Designing a minibinder against the ribosomal processing protease Prp

The site on Prp, a ribosomal processing cysteine protease from Bacillota, poses a mixed chemical problem. Its helices present small and branched nonpolar side chains among polar and charged ones, next to a loop with charges of both signs. A binder has to cover that surface while paying for every polar group it takes out of water.

Target sequence: MIRITVTLDENERVRELSLKGHAGYAEYGRDIVCAAVSALVETAVLGLENVAKIRIFPVKKEGYFHLVLPENEQEEKLSKASVILETTVLGLKDIARTYPAYVKFETRRKGGV

Starting binder, 71 residues: MEKEVKSIEELIEILKEEGREYELAFALGLNIGSKLTMRHLKKHGIDVEEFKKAVKKLYRKLYKEVEEEKQ

All structures and binding outcomes here are computed predictions, not measurements. The binder meets Prp through helices 2 and 3 and the loop between them. Each round modifies the working design, meaning the best so far, and replacements carry forward only where stated.

1. His44Arg + Phe51Ile + Val55Glu. Binder His44 rests on target Val83, Phe51 covers target Thr43, Leu46, Gly47 and Val51, and Val55 grazes target Leu46. This binder is predicted to be a much weaker hit than the working design. No reliable pose emerges. Losing the broad ring or putting charges beside nonpolar surface could be responsible.

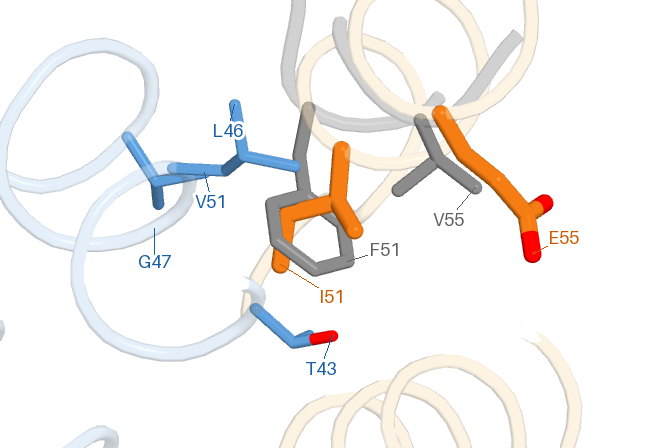
Phe51Ile and Val55Glu near target Thr43, Leu46, Gly47 and Val51, with old side chains gray, new ones orange and target residues blue. In every panel, a dashed line is a polar contact in that particular model; the discussion ignores those that don't recur across predictions.

2. Gly29Thr. Binder Gly29, in helix 2, lightly contacts target Ala39 and Leu40. When the replacement is modeled, the complex is greatly destabilized. The binder cannot be placed with confidence, so perhaps this version of the interface does not accommodate the added branch.

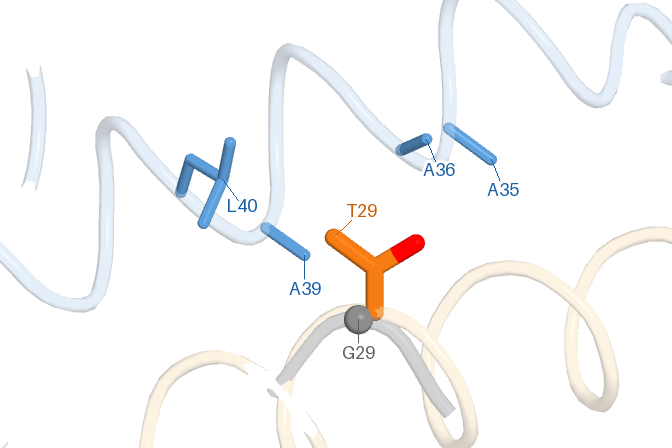
Gly29Thr overlaid on the earlier pose, with target Ala35, Ala36, Ala39 and Leu40.

3. Tyr22Lys + His44Tyr. Binder Tyr22 lies against the target loop at Gly29, Arg30 and Asp31 and reaches target Ala35, while His44 meets target Val83. The binder bearing both underperforms the working design in the prediction. Its pose is uncertain. Flexible lysine may be a poor substitute for a flat ring, though either replacement could be at fault.

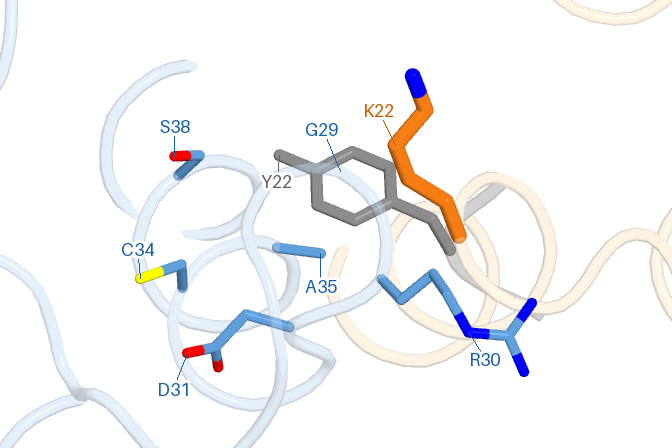
Tyr22Lys beside target Gly29, Arg30, Asp31 and Ala35.

4. Phe26Ile. Binder Phe26, in helix 2, spans target Ser38, Ala39 and Glu42. Introduced into the binder, isoleucine severely compromises predicted affinity. No dependable pose remains. Both residues are hydrophobic, which suggests that the ring's reach and shape matter.

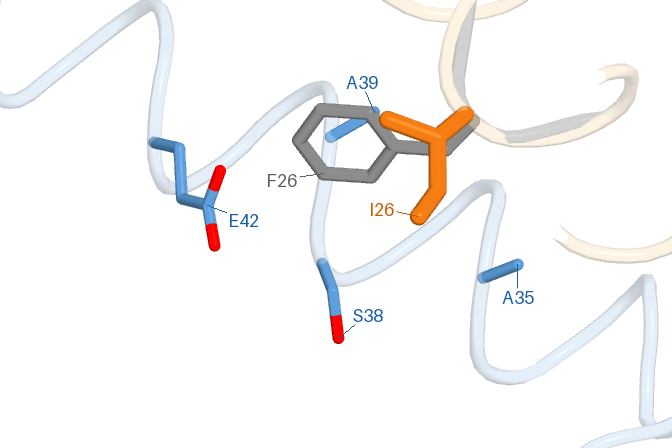
Phe26Ile with target Ala35, Ser38, Ala39 and Glu42.

5. Thr37Tyr + His44Asn + Phe51Arg. Binder Thr37 skims target Thr43, Ile84 and Thr87, His44 contacts target Val83, and Phe51 covers the patch around target Gly47. In summary, this is a large predicted setback. The binding mode is unresolved. Burying arginine on a largely nonpolar patch is a plausible cost, but it is not tested separately.

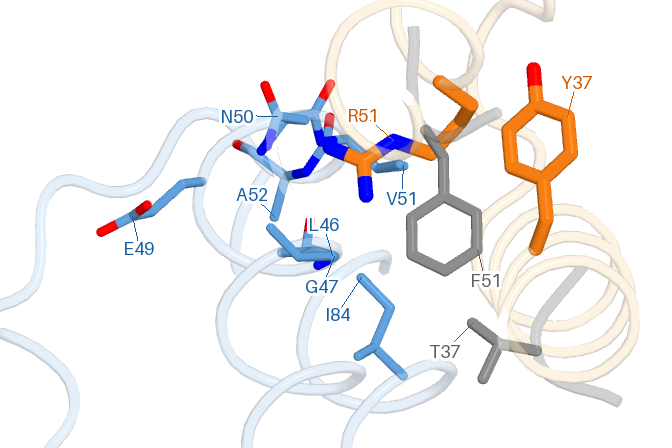
Phe51Arg and Thr37Tyr overlaid on the earlier pose, near target Leu46, Gly47, Val51 and Ile84.

6. Tyr22Trp + Leu36Ile + Glu50Ile. Binder Tyr22 lines the target loop, Leu36 just reaches target Thr87, and Glu50 forms a salt bridge with target Lys53. The variant is a weaker predicted hit than the working design. Without a trustworthy pose, the larger ring and the removed charge are only candidate causes.

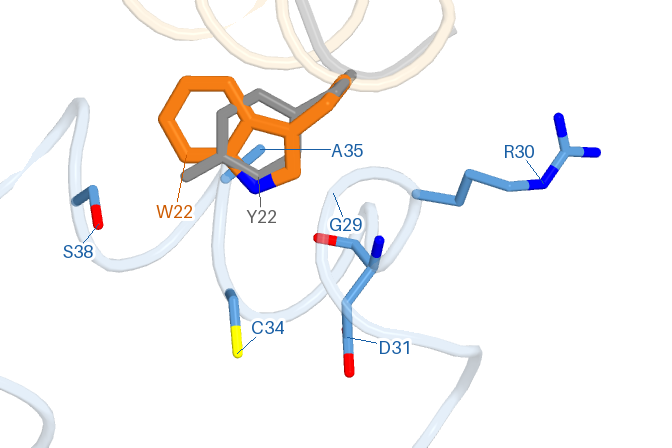
Tyr22Trp with target Gly29, Arg30, Asp31 and Ala35.

7. Tyr22Val + Glu50Trp + Phe51His. The original binder residues contact the target's loop, its Lys53 and its Gly47 patch, respectively. Modeled together, the replacements strongly destabilize the complex. No convincing placement results. Valine may be too short for the loop and histidine too polar for the patch.

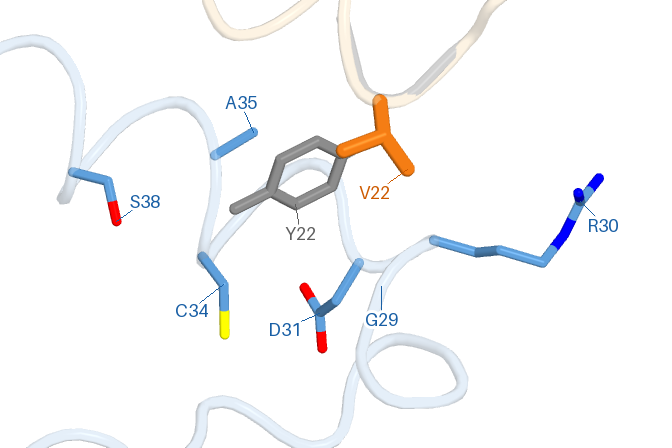
Tyr22Val overlaid on the earlier pose, beside target Gly29, Arg30, Asp31 and Ala35.

8. Leu58Arg. Binder Leu58, in helix 3, leans on target Leu46. The binder bearing arginine is predicted to outperform the working design by a wide margin. Arg58 lies against target Glu42 and forms a salt bridge with it, while binder Phe26 loses its contact there. The gain probably comes from a long side chain pairing its charge with an acid beside the nonpolar patch. Arg58 carries forward.

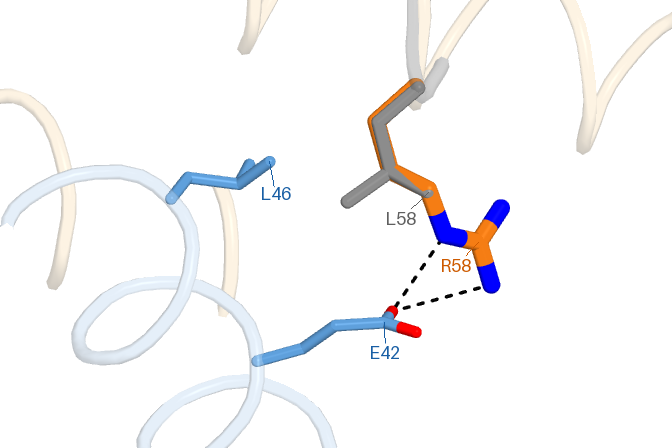
Leu58Arg with target Glu42 and Leu46.

9. His40Gln + Glu50Pro. Binder His40 contacts target Val83 and hydrogen-bonds to target Thr87, and Glu50 pairs with target Lys53. With both introduced, predicted affinity is roughly conserved. Gln40 rests against Thr87 and Pro50 grazes target Asn50. Binder Ala54 gains target Leu46, while binder Leu41 loses Val83. New packing may offset the lost polar interactions, and the working design stays unchanged.

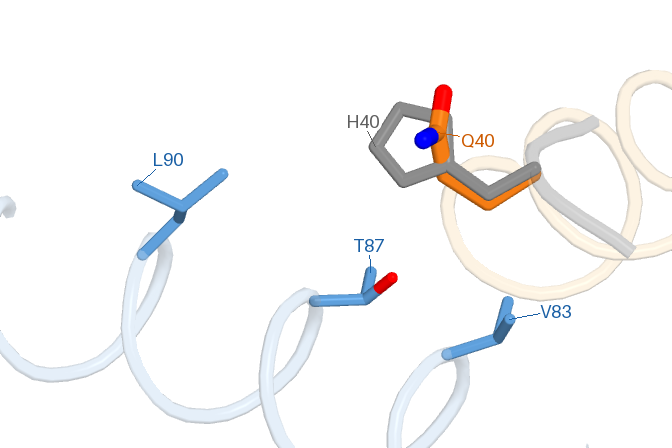
His40Gln near target Val83, Thr87 and Leu90.

10. Tyr22Phe + Asp47His. Binder Tyr22 covers the target loop, and Asp47, in the binder's own loop, brushes target Val51. The computed verdict is a major setback. Both new residues keep the old contacts, so these do not explain it. The tyrosine hydroxyl might matter, or the aspartate might stabilize the start of helix 3.

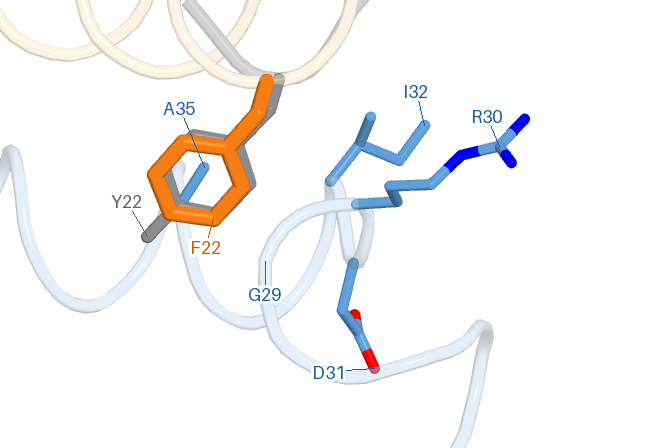
Tyr22Phe beside target Gly29, Arg30, Asp31, Ile32 and Ala35.

11. Glu21Ile. Binder Glu21, in helix 2, makes marginal contact with target Ile32. This binder is predicted to be a far weaker hit than the working design. Ile21 is equally marginal, but packing against target Glu42 passes from binder Arg58 back to Phe26. That shift may contribute, though it hardly explains so large a loss.

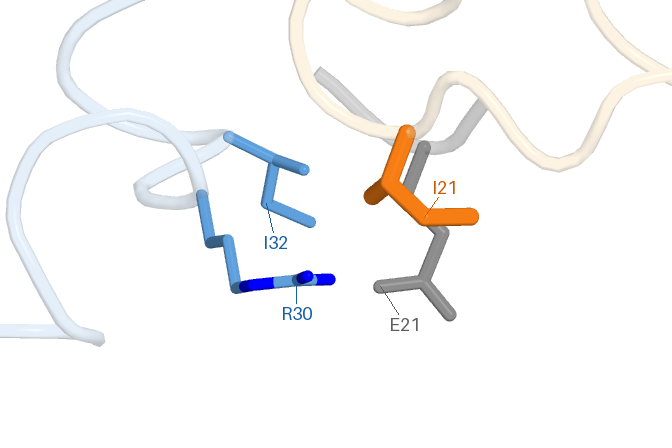
Glu21Ile with target Arg30 and Ile32.

12. Met38Ile. Binder Met38, in helix 2, has no consistent target contact. The modeled complex is essentially unaffected. Ile38 also stays off the target, which probably explains the tolerance, although binder His40 gains packing against target Thr87. The replacement is not kept.

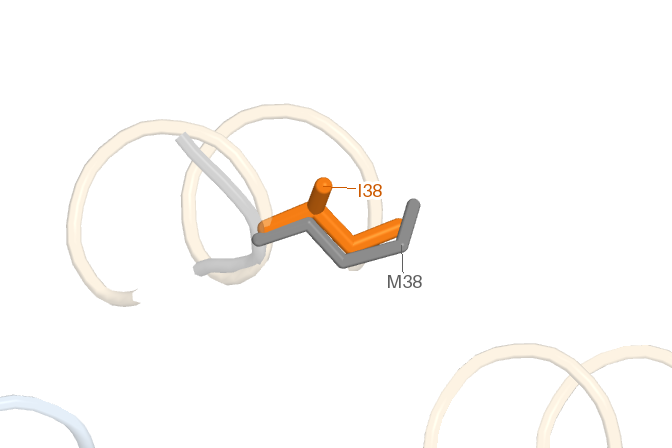
Met38Ile, with no target residue close enough to draw.

13. Gly29Thr + Asn31Arg + His40Gln. Binder Gly29 skims target Ala39 and Leu40, Asn31 has no regular target partner, and His40 engages target Val83 and Thr87. The binder bearing all three is predicted to fall far below the working design. It has no reliable pose. The resemblance to round 2 casts suspicion on threonine in this background, but Arg31 could also contribute.

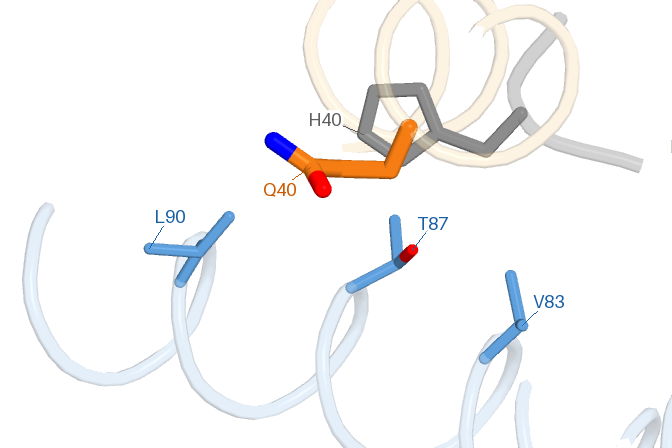
His40Gln with target Val83, Thr87 and Leu90.

14. Glu21Ile + His40Gln + Val55Ile. Binder Glu21 grazes target Ile32, His40 meets target Val83 and Thr87, and Val55 just reaches target Leu46. Introduced together, the replacements improve predicted affinity. The new contacts are all light: Ile21 with target Arg30 and Ile32, Gln40 with target Val83 and Thr87, and Ile55 with target Thr43 and Leu46. Binder Tyr22 loses its contact with Arg30. The larger Ile55 may fill space better, but no round isolates it, and Glu21Ile alone does badly, so the effects seem interdependent. All three carry forward.

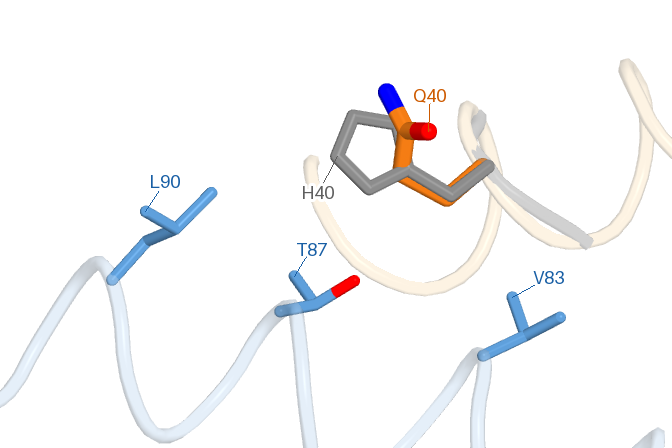
His40Gln beside target Val83, Thr87 and Leu90.

15. Glu50Pro. Binder Glu50, early in helix 3, pairs with target Lys53. In short, the prediction is a setback. Pro50 only brushes target Asn50. Binder Tyr22, Leu30 and Gln40 gain contacts with target Arg30, Thr43 and Thr87, respectively, while binder Leu41 loses target Val83. Here the rearranged packing apparently fails to repay the lost salt bridge.

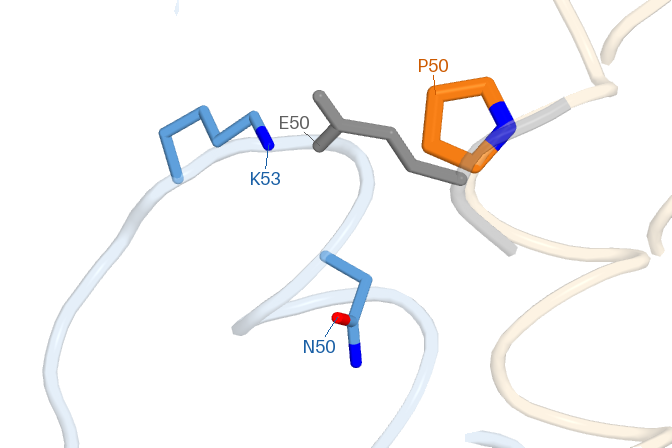
Glu50Pro near target Asn50 and Lys53.

16. Ile21Leu + Leu28Lys + Arg58Lys. Binder Ile21 skims target Arg30 and Ile32, and Leu28 has no lasting target contact. Arg58 lies along target Glu42 and Leu46, pairing with the acid. The variant is a weaker predicted hit than the working design. Lys58 keeps both contacts and the salt bridge, Leu21 grazes only Ile32, and Lys28 stays clear. Such similar contacts leave the cause open.

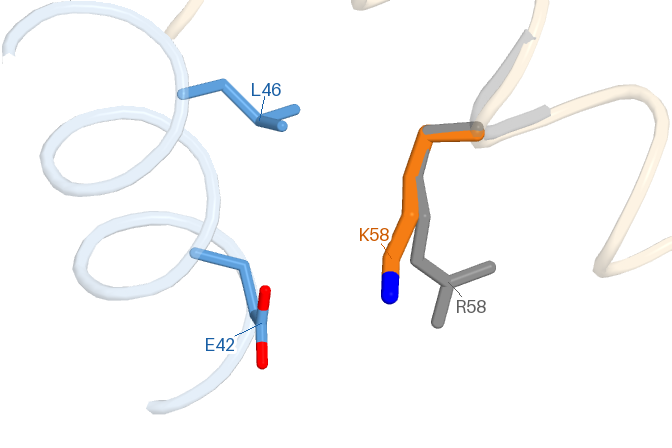
Arg58Lys with target Glu42 and Leu46.

17. Gly29Thr + Glu50Pro. Binder Gly29 scarcely reaches target Ala39 and Leu40, and Glu50 pairs with target Lys53. When both replacements are modeled, the complex is stabilized. Thr29 nestles against target Ala36, Ala39 and Leu40, and Pro50 grazes target Asn50. Binder Ala54 gains target Leu46, while binder Phe51 loses target Thr43. Since Glu50Pro alone hurts this same design, threonine likely supplies the gain by filling space that glycine leaves empty. Its different fate in rounds 2 and 13 suggests that it needs Pro50, earlier replacements or both in order to fit. The pair is kept.

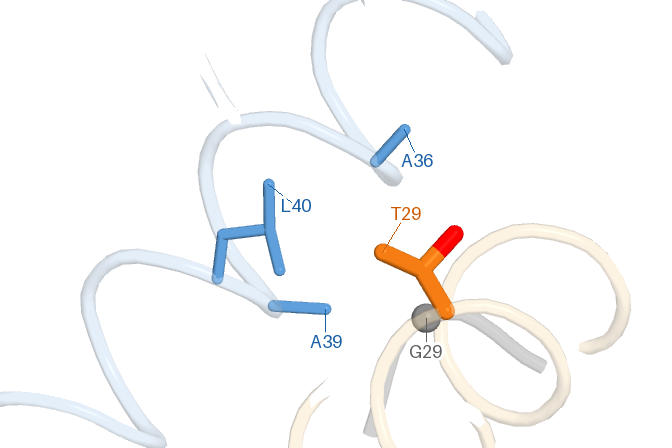
Gly29Thr with target Ala36, Ala39 and Leu40.

The best design overall comes from round 17 and carries Glu21Ile + Gly29Thr + His40Gln + Glu50Pro + Val55Ile + Leu58Arg. It is predicted to bind far better than the start, with a confidently modeled interface.

Final sequence: MEKEVKSIEELIEILKEEGRIYELAFALTLNIGSKLTMRQLKKHGIDVEPFKKAIKKRYRKLYKEVEEEKQ

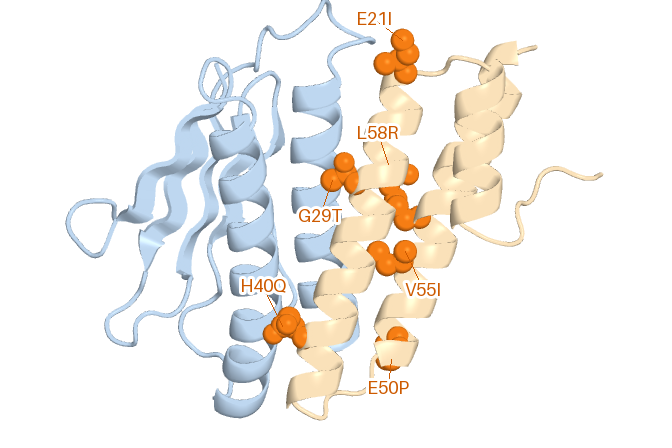
The whole final complex, with the target pale blue, the binder pale orange and side chains that differ from the start as orange spheres.

On binder helix 2, the predictions favor tyrosine at 22 against the target loop, a small Ala25 against target Ile32, and a phenyl ring at 26 across target Ser38, Ala39 and Glu42. Binder Leu41, His44 and Ile46 together cover target Val51, Lys80, Val83 and Ile84. On helix 3, they favor Phe51 and Ala54 around target Leu46, and a long, positive side chain at 58 to pair with target Glu42. Arginine there gives the clearest single gain.

The predictions argue against replacing Phe26 with a branched aliphatic residue. They also discourage changing binder Tyr22 or Phe51, although that evidence comes only from combined replacements. Binder Thr29, Ile21 and Pro50 are favored only in combination, so avoid transferring them one at a time: each lowers predicted binding when tried alone.